The target is a DUF3823 domain-containing protein from Bacteroides.

Target sequence: MKNRLSLIIVCCLLMLSGCSYDNYDEPTSVLSGRVVYNGQALPVKTDGTGFILWQDGYANKSGITLNIAYDGTFSATLFDGEYKLTRRTGGPWVDQPADTVYITVRGNTVVDVPVTPYFTIRDASFQYYDGKVKATFKVDKVVESANVSRLTLCLGKSILTDYNKKEANKTLSNPVISFGEEMTLEADLGSLAGEEYVFARVGVRAAQSSNSEFVYSLPVKVMIR

Starting minibinder: DVVLPAPYARFLTRDEWREFQRYVERRLERARRRNPLTAQQEQNYVQQLFNAFYRRLQRRRAQ

This is the structural model for those sequences.
Amino acid sequence: MKNRLSLIIVCCLLMLSGCSYDNYDEPTSVLSGRVVYNGQALPVKTDGTGFILWQDGYANKSGITLNIAYDGTFSATLFDGEYKLTRRTGGPWVDQPADTVYITVRGNTVVDVPVTPYFTIRDASFQYYDGKVKATFKVDKVVESANVSRLTLCLGKSILTDYNKKEANKTLSNPVISFGEEMTLEADLGSLAGEEYVFARVGVRAAQSSNSEFVYSLPVKVMIR
Amino acid sequence: DVVLPAPYARFLTRDEWREFQRYVERRLERARRRNPLTAQQEQNYVQQLFNAFYRRLQRRRAQ
Repeated sequence: MKNRLSLIIVCCLLMLSGCSYDNYDEPTSVLSGRVVYNGQALPVKTDGTGFILWQDGYANKSGITLNIAYDGTFSATLFDGEYKLTRRTGGPWVDQPADTVYITVRGNTVVDVPVTPYFTIRDASFQYYDGKVKATFKVDKVVESANVSRLTLCLGKSILTDYNKKEANKTLSNPVISFGEEMTLEADLGSLAGEEYVFARVGVRAAQSSNSEFVYSLPVKVMIR
Repeated sequence: DVVLPAPYARFLTRDEWREFQRYVERRLERARRRNPLTAQQEQNYVQQLFNAFYRRLQRRRAQ
């Protein structure tokens, strides 16, 4: 008699533990952050070279890809836990394949990931005049051995404008750059001349970027009329 | 409505695959309501769900 009562209690407990299967564990914590150099987010192309997150203890050994947005931000919804972050190679920064960033995700978590870009752009401004957009900017050389393979001014309709998503541009191949000094670059609007505004960016590509990727200024809305 | 990556199927029986599809559909639907997700973010979310699902499944198989 007593063994049957104990069995009934155990069965009820097992049924209770199983009844929430449809509401069982799901990832709800947002890991967000920025790719940074000198404490500043590094603007890049949309979904270019990014990061990989790794976790131990799963049969699936593929990492979780973190794509980086145009403004240097990234995010993913994850389970709480311990993660290892590695940088993919070939981007607009020095390859760091052996460097690992360790991240504890507990609730919504923010992390900045430092990189060493080959070049940076600062003090970018844009002016519409006479059917053109003129960019004024400075390029800094961060990696002494790096070579500029391209310098570009990209114009487009979208805030996501970059070298791969542009309607107009001016691009110089293997230019001579006076680093740290004010430079200008101009692009004709072409078909964009009829728009109310455009988005403009300047980008610099190192020869050392095996994925042929630029670092950019942030997109700026330039009023045409 | 969710199209699951074929590589996950090789770890699962037909019945387990159907169970995984239901598990993903419910949870991905909730995630989309909480926040808009890019295609890559959805793929990452599904990968997280598979890892958790399969780990639990392996424990069941060992019993």

Every structure and every effect on binding described here comes from computational prediction, with no laboratory test behind it.

Does mutating the binder with Y8S, R34D and Q40H sacrifice predicted binding strength? Yes, it does, and the starting design remains the incumbent, the best so far. Originally, Y8 in the first helix grazes target N60, R34 in the second forms a salt bridge with target E26, and Q40 in the third rests against target T65 and N67. The mutant cannot be placed reliably on the target. Putting a negative aspartate near E26 is a plausible problem, but the mutations are not tested separately.

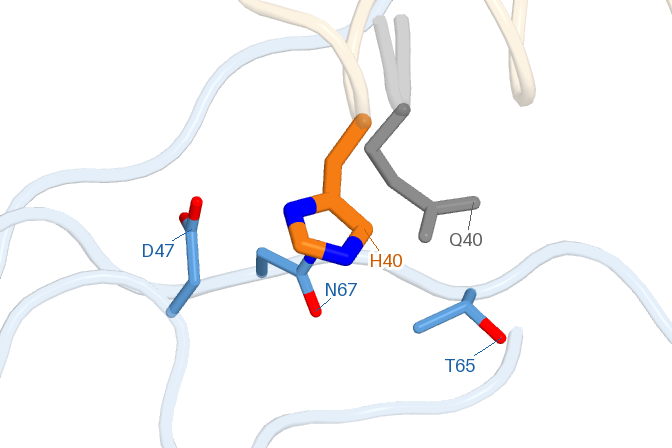
Q40H beside target D47, T65 and N67, with the old side chain in gray, the new one in orange and target residues in blue. The close-ups each come from a single predicted structure, whose polar contacts are dashed; the discussion ignores those that don't recur across predictions.

Do Y23A and Q48R make this a weaker binder? Yes, weaker by prediction. Y23, in the second helix, hydrogen-bonds to the backbone of target D25. Q48, in the third, lies against target I64, L78 and F79 while hydrogen-bonding to Q55, Y83 and the F79 backbone. No dependable binding arrangement emerges for the mutant. Alanine cannot make the tyrosine's bond, and a long, charged arginine may fit poorly among those greasy side chains.

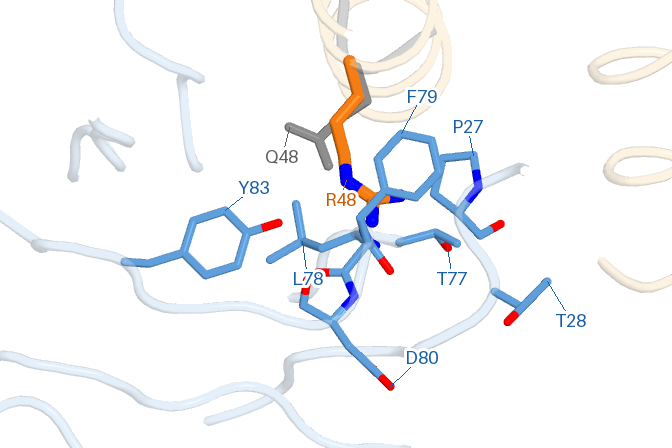
Q48R, laid onto the earlier design's pose, with target P27, L78, F79 and Y83.

Are L49Y and N51L likely to harm binding? Yes, they are predicted to. Both sit in the third helix, where L49 touches target E26 and P27, and N51 leans on target Y58 and hydrogen-bonds to N60. The mutant's position on the target is too uncertain to read. Extra bulk at 49 or the loss of a polar group at 51 could be responsible.

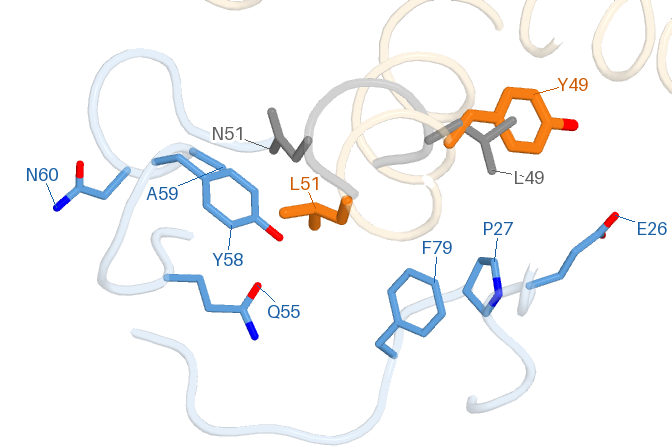
N51L and L49Y near target E26, P27, Y58 and N60.

In modelled binding, is A52Y an improvement or a regression? An improvement, and it becomes the incumbent. From the third helix, the small alanine reaches only target F79. Tyrosine keeps that contact, extends to target Y24 and D25, and hydrogen-bonds to the D25 backbone. Nearby, binder E19 and Y23 also engage target Y24, although N51 loses its bond to target N60. The likely lesson is that alanine leaves room for a ring with a polar tip.

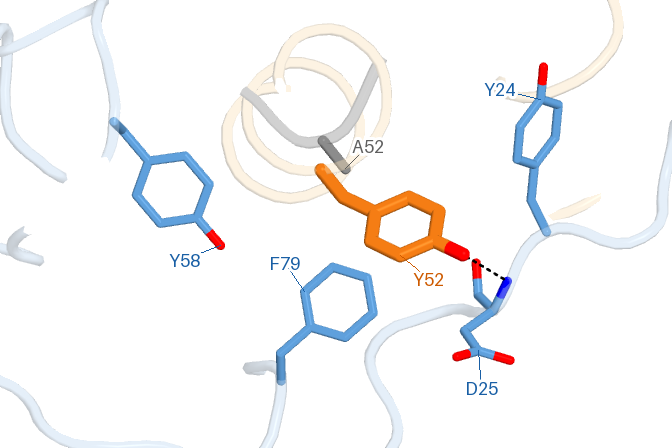
A52Y among target Y24, D25, Y58 and F79.

Does Y45F sacrifice binding strength? No, predicted strength is about the same, and the incumbent stays. Removing the hydroxyl from this third-helix tyrosine costs a hydrogen bond to the backbone of target P27, but the ring still sits against P27 and T77. Binder R60 also picks up a bond to target Y24. The hydroxyl at 45 appears dispensable.

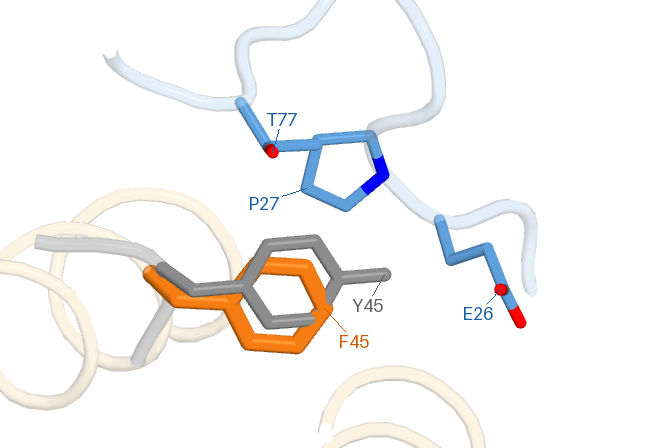
Y45F with target E26, P27 and T77.

Do R27Q and R30K make this a weaker binder? Yes, the prediction is far weaker. These second-helix arginines face an acidic target loop: R27 pairs with D22 and E26 and bonds to the Y24 backbone, while R30 pairs with E26. The mutant has no trustworthy placement. Glutamine removes one charge and lysine offers the other in a different shape, so changing both may loosen the hold on this loop.

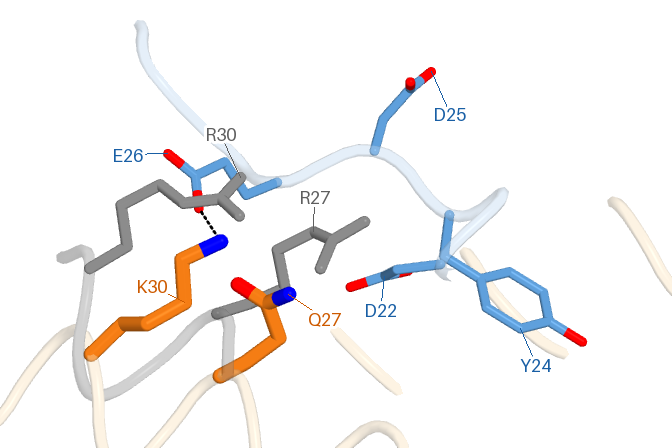
R27Q and R30K beside target D22, Y24, D25 and E26.

Is Y45F combined with R56Q likely to harm binding? No, the pair is predicted to be neutral and is not adopted. F45 again keeps the ring's contacts with target P27 and T77 without the hydrogen bond. Farther along the third helix, glutamine lies against target Y24 just as arginine does, suggesting that this contact needs no positive charge.

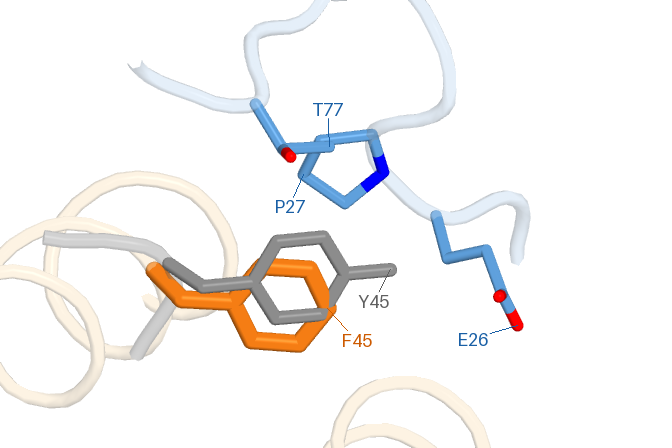
Y45F near target E26, P27 and T77.

Is Q48L an improvement or a regression in predicted binding? An improvement, so it joins A52Y in the incumbent. Leucine gives up glutamine's hydrogen bonds to target Q55, Y83 and the F79 backbone. It keeps the contacts with I64, L78 and F79 and adds P27. Burying a polar amide means stripping away its water, and those bonds may not repay the cost. This patch seems to prefer a hydrophobic occupant, which also fits the earlier result with arginine.

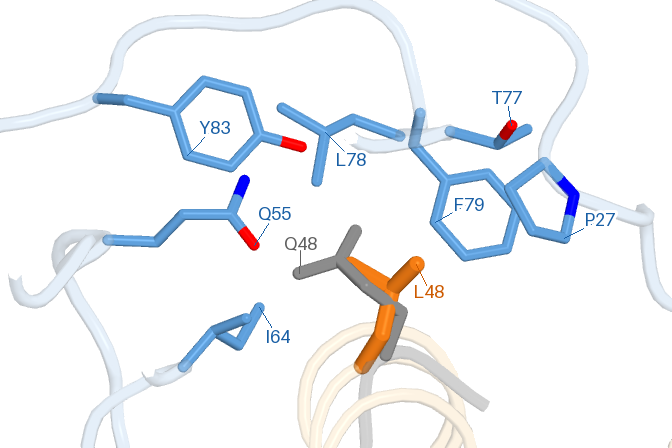
Q48L surrounded by target P27, Q55, I64, L78, F79 and Y83.

Does Y52N sacrifice binding strength? Yes, modelled strength falls, and tyrosine stays. Asparagine still hydrogen-bonds to target D25 and touches F79, but it loses the ring's snug contact with Y24 and D25 and the bond to the D25 backbone. Taken with the alanine comparison, this suggests that position 52 needs tyrosine's size and reach as well as a polar group.

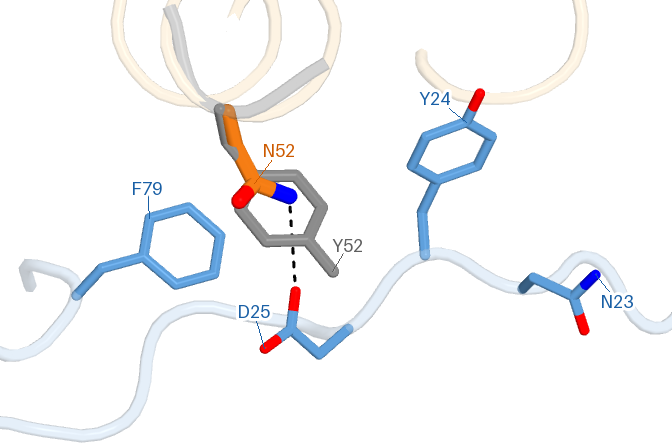
Y52N with target N23, Y24, D25 and F79.

Do R30N and R56D make this a weaker binder? Yes, much weaker in the prediction. At 30, a salt bridge with target E26 becomes an ordinary hydrogen bond. At 56, aspartate still touches target Y24 but lacks the bond that the incumbent's arginine makes to the N23 backbone. Binder R27 loses its salt bridge with E26 too. Both mutations make the binder more negative beside an acidic loop, a probable source of the drop.

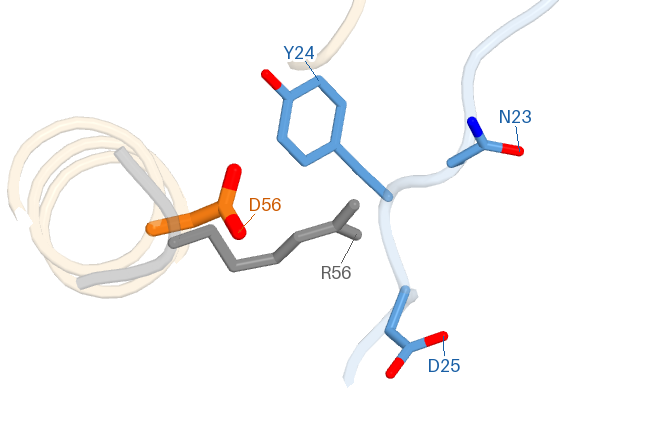
R56D beside target N23, Y24 and D25.

Is R56Y likely to harm binding? Yes, harm is predicted, and the mutation is dropped. Tyrosine keeps the contact with target Y24 but not the bond to the N23 backbone, and binder Y52 loses a hydrogen bond to target D25. Since glutamine is tolerated at 56 in an earlier mutant, the trouble may be a rigid ring disturbing its neighbors more than the missing charge.

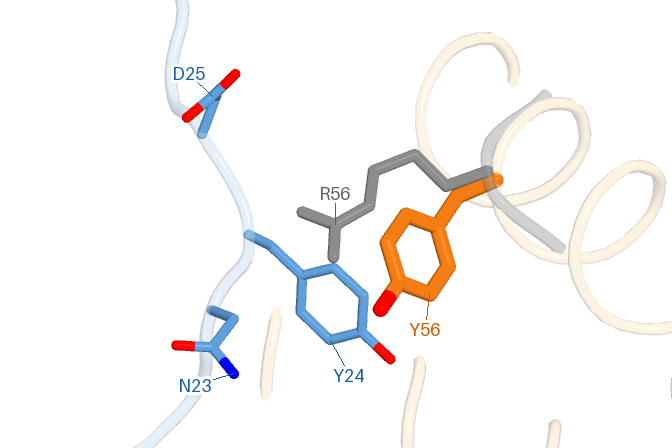
R56Y near target N23, Y24 and D25.

In computed binding, is the R26Y, L49F and F53M mutant an improvement or a regression? A large regression. In the second helix, position 26 trades a salt bridge with target D22 for contact with Y21, and binder R27 also loses its pairing with D22. In the third, F49 touches target P27 as well as F79, while M53 keeps the contact with Y24. The lost charge pairs or the missing ring at 53 could matter, but no single mutation can be blamed.

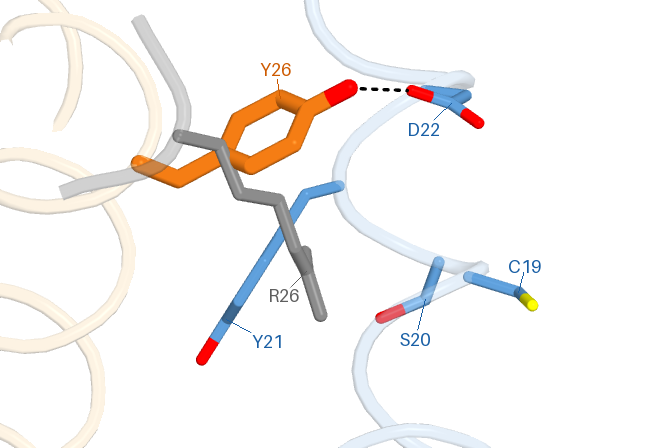
R26Y alongside target C19, S20, Y21 and D22.

Do L48T, N51I and R60V sacrifice binding strength? Yes, a great deal of it by prediction, and no reliable complex emerges. In the incumbent, L48 fills the target's hydrophobic patch, N51 touches target Y58, and R60 hydrogen-bonds to target Y24. Threonine is smaller and more polar than leucine, and valine cannot make arginine's bond. All three replacements also branch close to the backbone, which may unsettle the third helix.

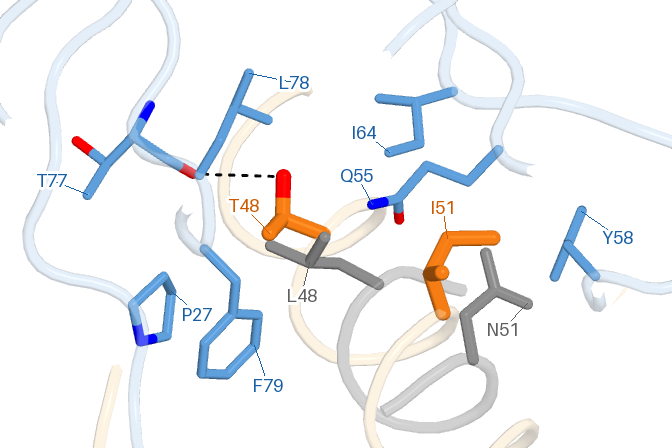
L48T and N51I with target P27, Y58, I64, L78 and F79.

Does F53T make this a weaker binder? Yes, it is predicted to be far weaker. Phenylalanine rests against target Y24, whereas threonine finds no lasting contact with the target. The binder shifts position, Y52 loses touch with target Y24, and R56 loses its bond to the target's N23 backbone. The ring at 53 probably helps hold this whole region in place.

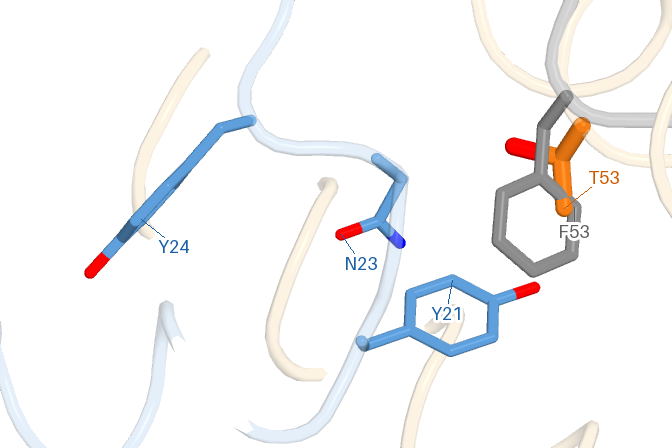
F53T near target Y21, N23 and Y24.

Are R27F and R55E likely to harm binding? No, they are predicted to help, and both enter the incumbent. Position 27 gives up salt bridges with target D22 and E26 and a bond to the Y24 backbone, laying a ring against E26 and P27 instead. In the third helix, position 55 loses a bond to the backbone of target D56 and only brushes Y58. Binder Y8 and N51 gain hydrogen bonds to target N60. Aromatic contact with proline may compensate at 27 in a way glutamine cannot, though neither mutation is tested alone.

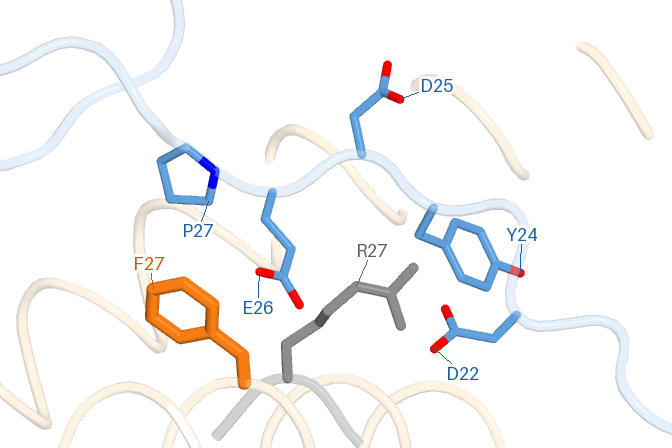
R27F beside target D22, Y24, D25, E26 and P27.

Is Q40S an improvement or a regression in expected binding? A regression, so glutamine stays. It reaches target T65, on a strand, while the shorter serine merely skims N67. Hydrogen bonds rearrange elsewhere: binder Y45 gains one to target T77, and Y8 and N51 lose theirs to target N60. The shorter reach may matter, but these scattered changes leave the cause unclear.

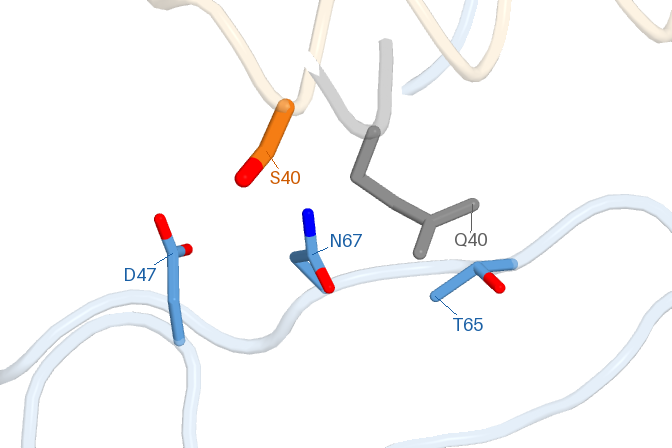
Q40S with target D47, T65 and N67.

Do N44Q and Y54L sacrifice binding strength? Yes, predicted strength declines, and neither is kept. Both lie in the third helix. The longer glutamine preserves the bond to the backbone of target T65 but touches A76 in place of I64. L54 retains contact with target A59 and adds N60, while binder Y8 loses its hold on N60. The lost contacts may outweigh the new ones, though the two effects cannot be separated.

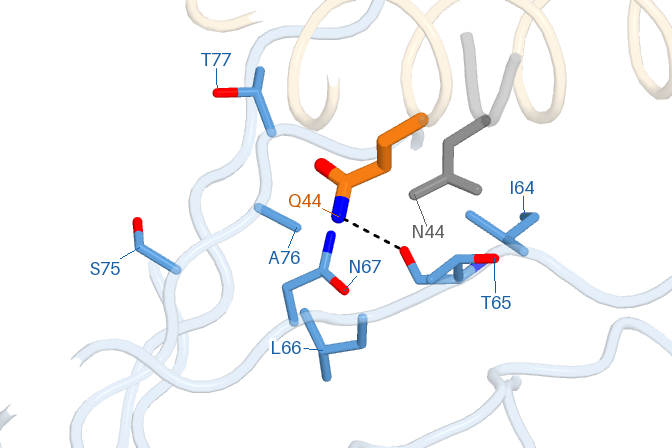
N44Q near target I64, T65 and A76.

Do Y8F, Q43K and R56Q make this a weaker binder? No, a stronger one by prediction, and all three are kept. F8 stays against target N60 without tyrosine's hydrogen bond. Neither residue at 43, in the third helix, makes a persistent target contact, and Q56 touches target Y24 as arginine does. With binder R26 also losing contact with target D22, the contacts do not explain the gain.

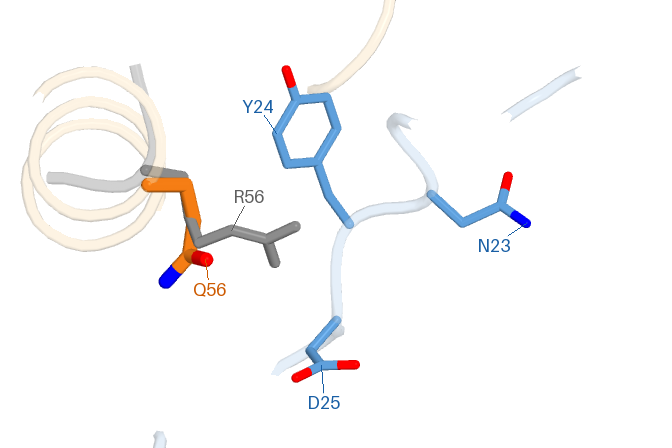
R56Q with target N23, Y24 and D25.

That mutant is the best design overall. It carries Y8F, R27F, Q43K, Q48L, A52Y, R55E and R56Q, has a confidently modelled interface, and is predicted to bind far better than the starting design.

Final sequence: DVVLPAPFARFLTRDEWREFQRYVERFLERARRRNPLTAQQEKNYVQLLFNYFYEQLQRRRAQ

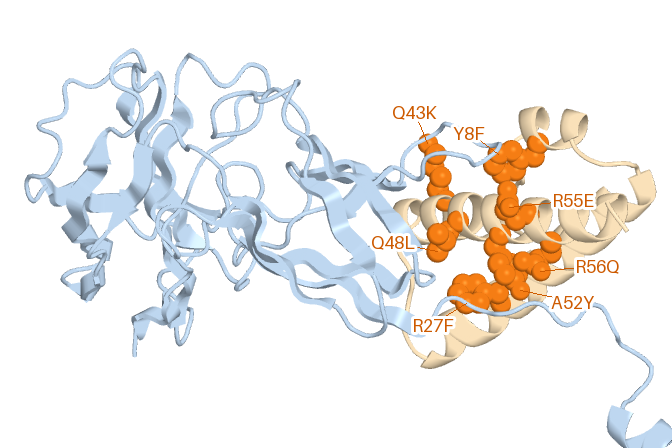
The whole final complex, with the target in pale blue, the binder in pale orange and side chains that differ from the start as orange spheres.

The predictions favor a binder whose third helix covers the target's hydrophobic and aromatic residues. The clearest evidence comes from single mutations: leucine at 48 for target P27, I64, L78 and F79; tyrosine at 52 to span target Y24, D25 and F79; and phenylalanine at 53 against target Y24. Position 45 accepts either tyrosine or phenylalanine against target P27 and T77. Glutamine is preferred to serine at 40, and arginine or glutamine suits 56.

Combined mutations give more tentative support to a ring at 27 against target P27, arginine at 30 paired with target E26, leucine at 49, and asparagines at 44 and 51, where the target offers hydrogen-bond partners. The predictions disfavor small polar residues at 52 or 53, tyrosine at 56 and, less certainly, polar or charged residues at 48 and new negative charge facing the target's acidic loop from D22 to E26.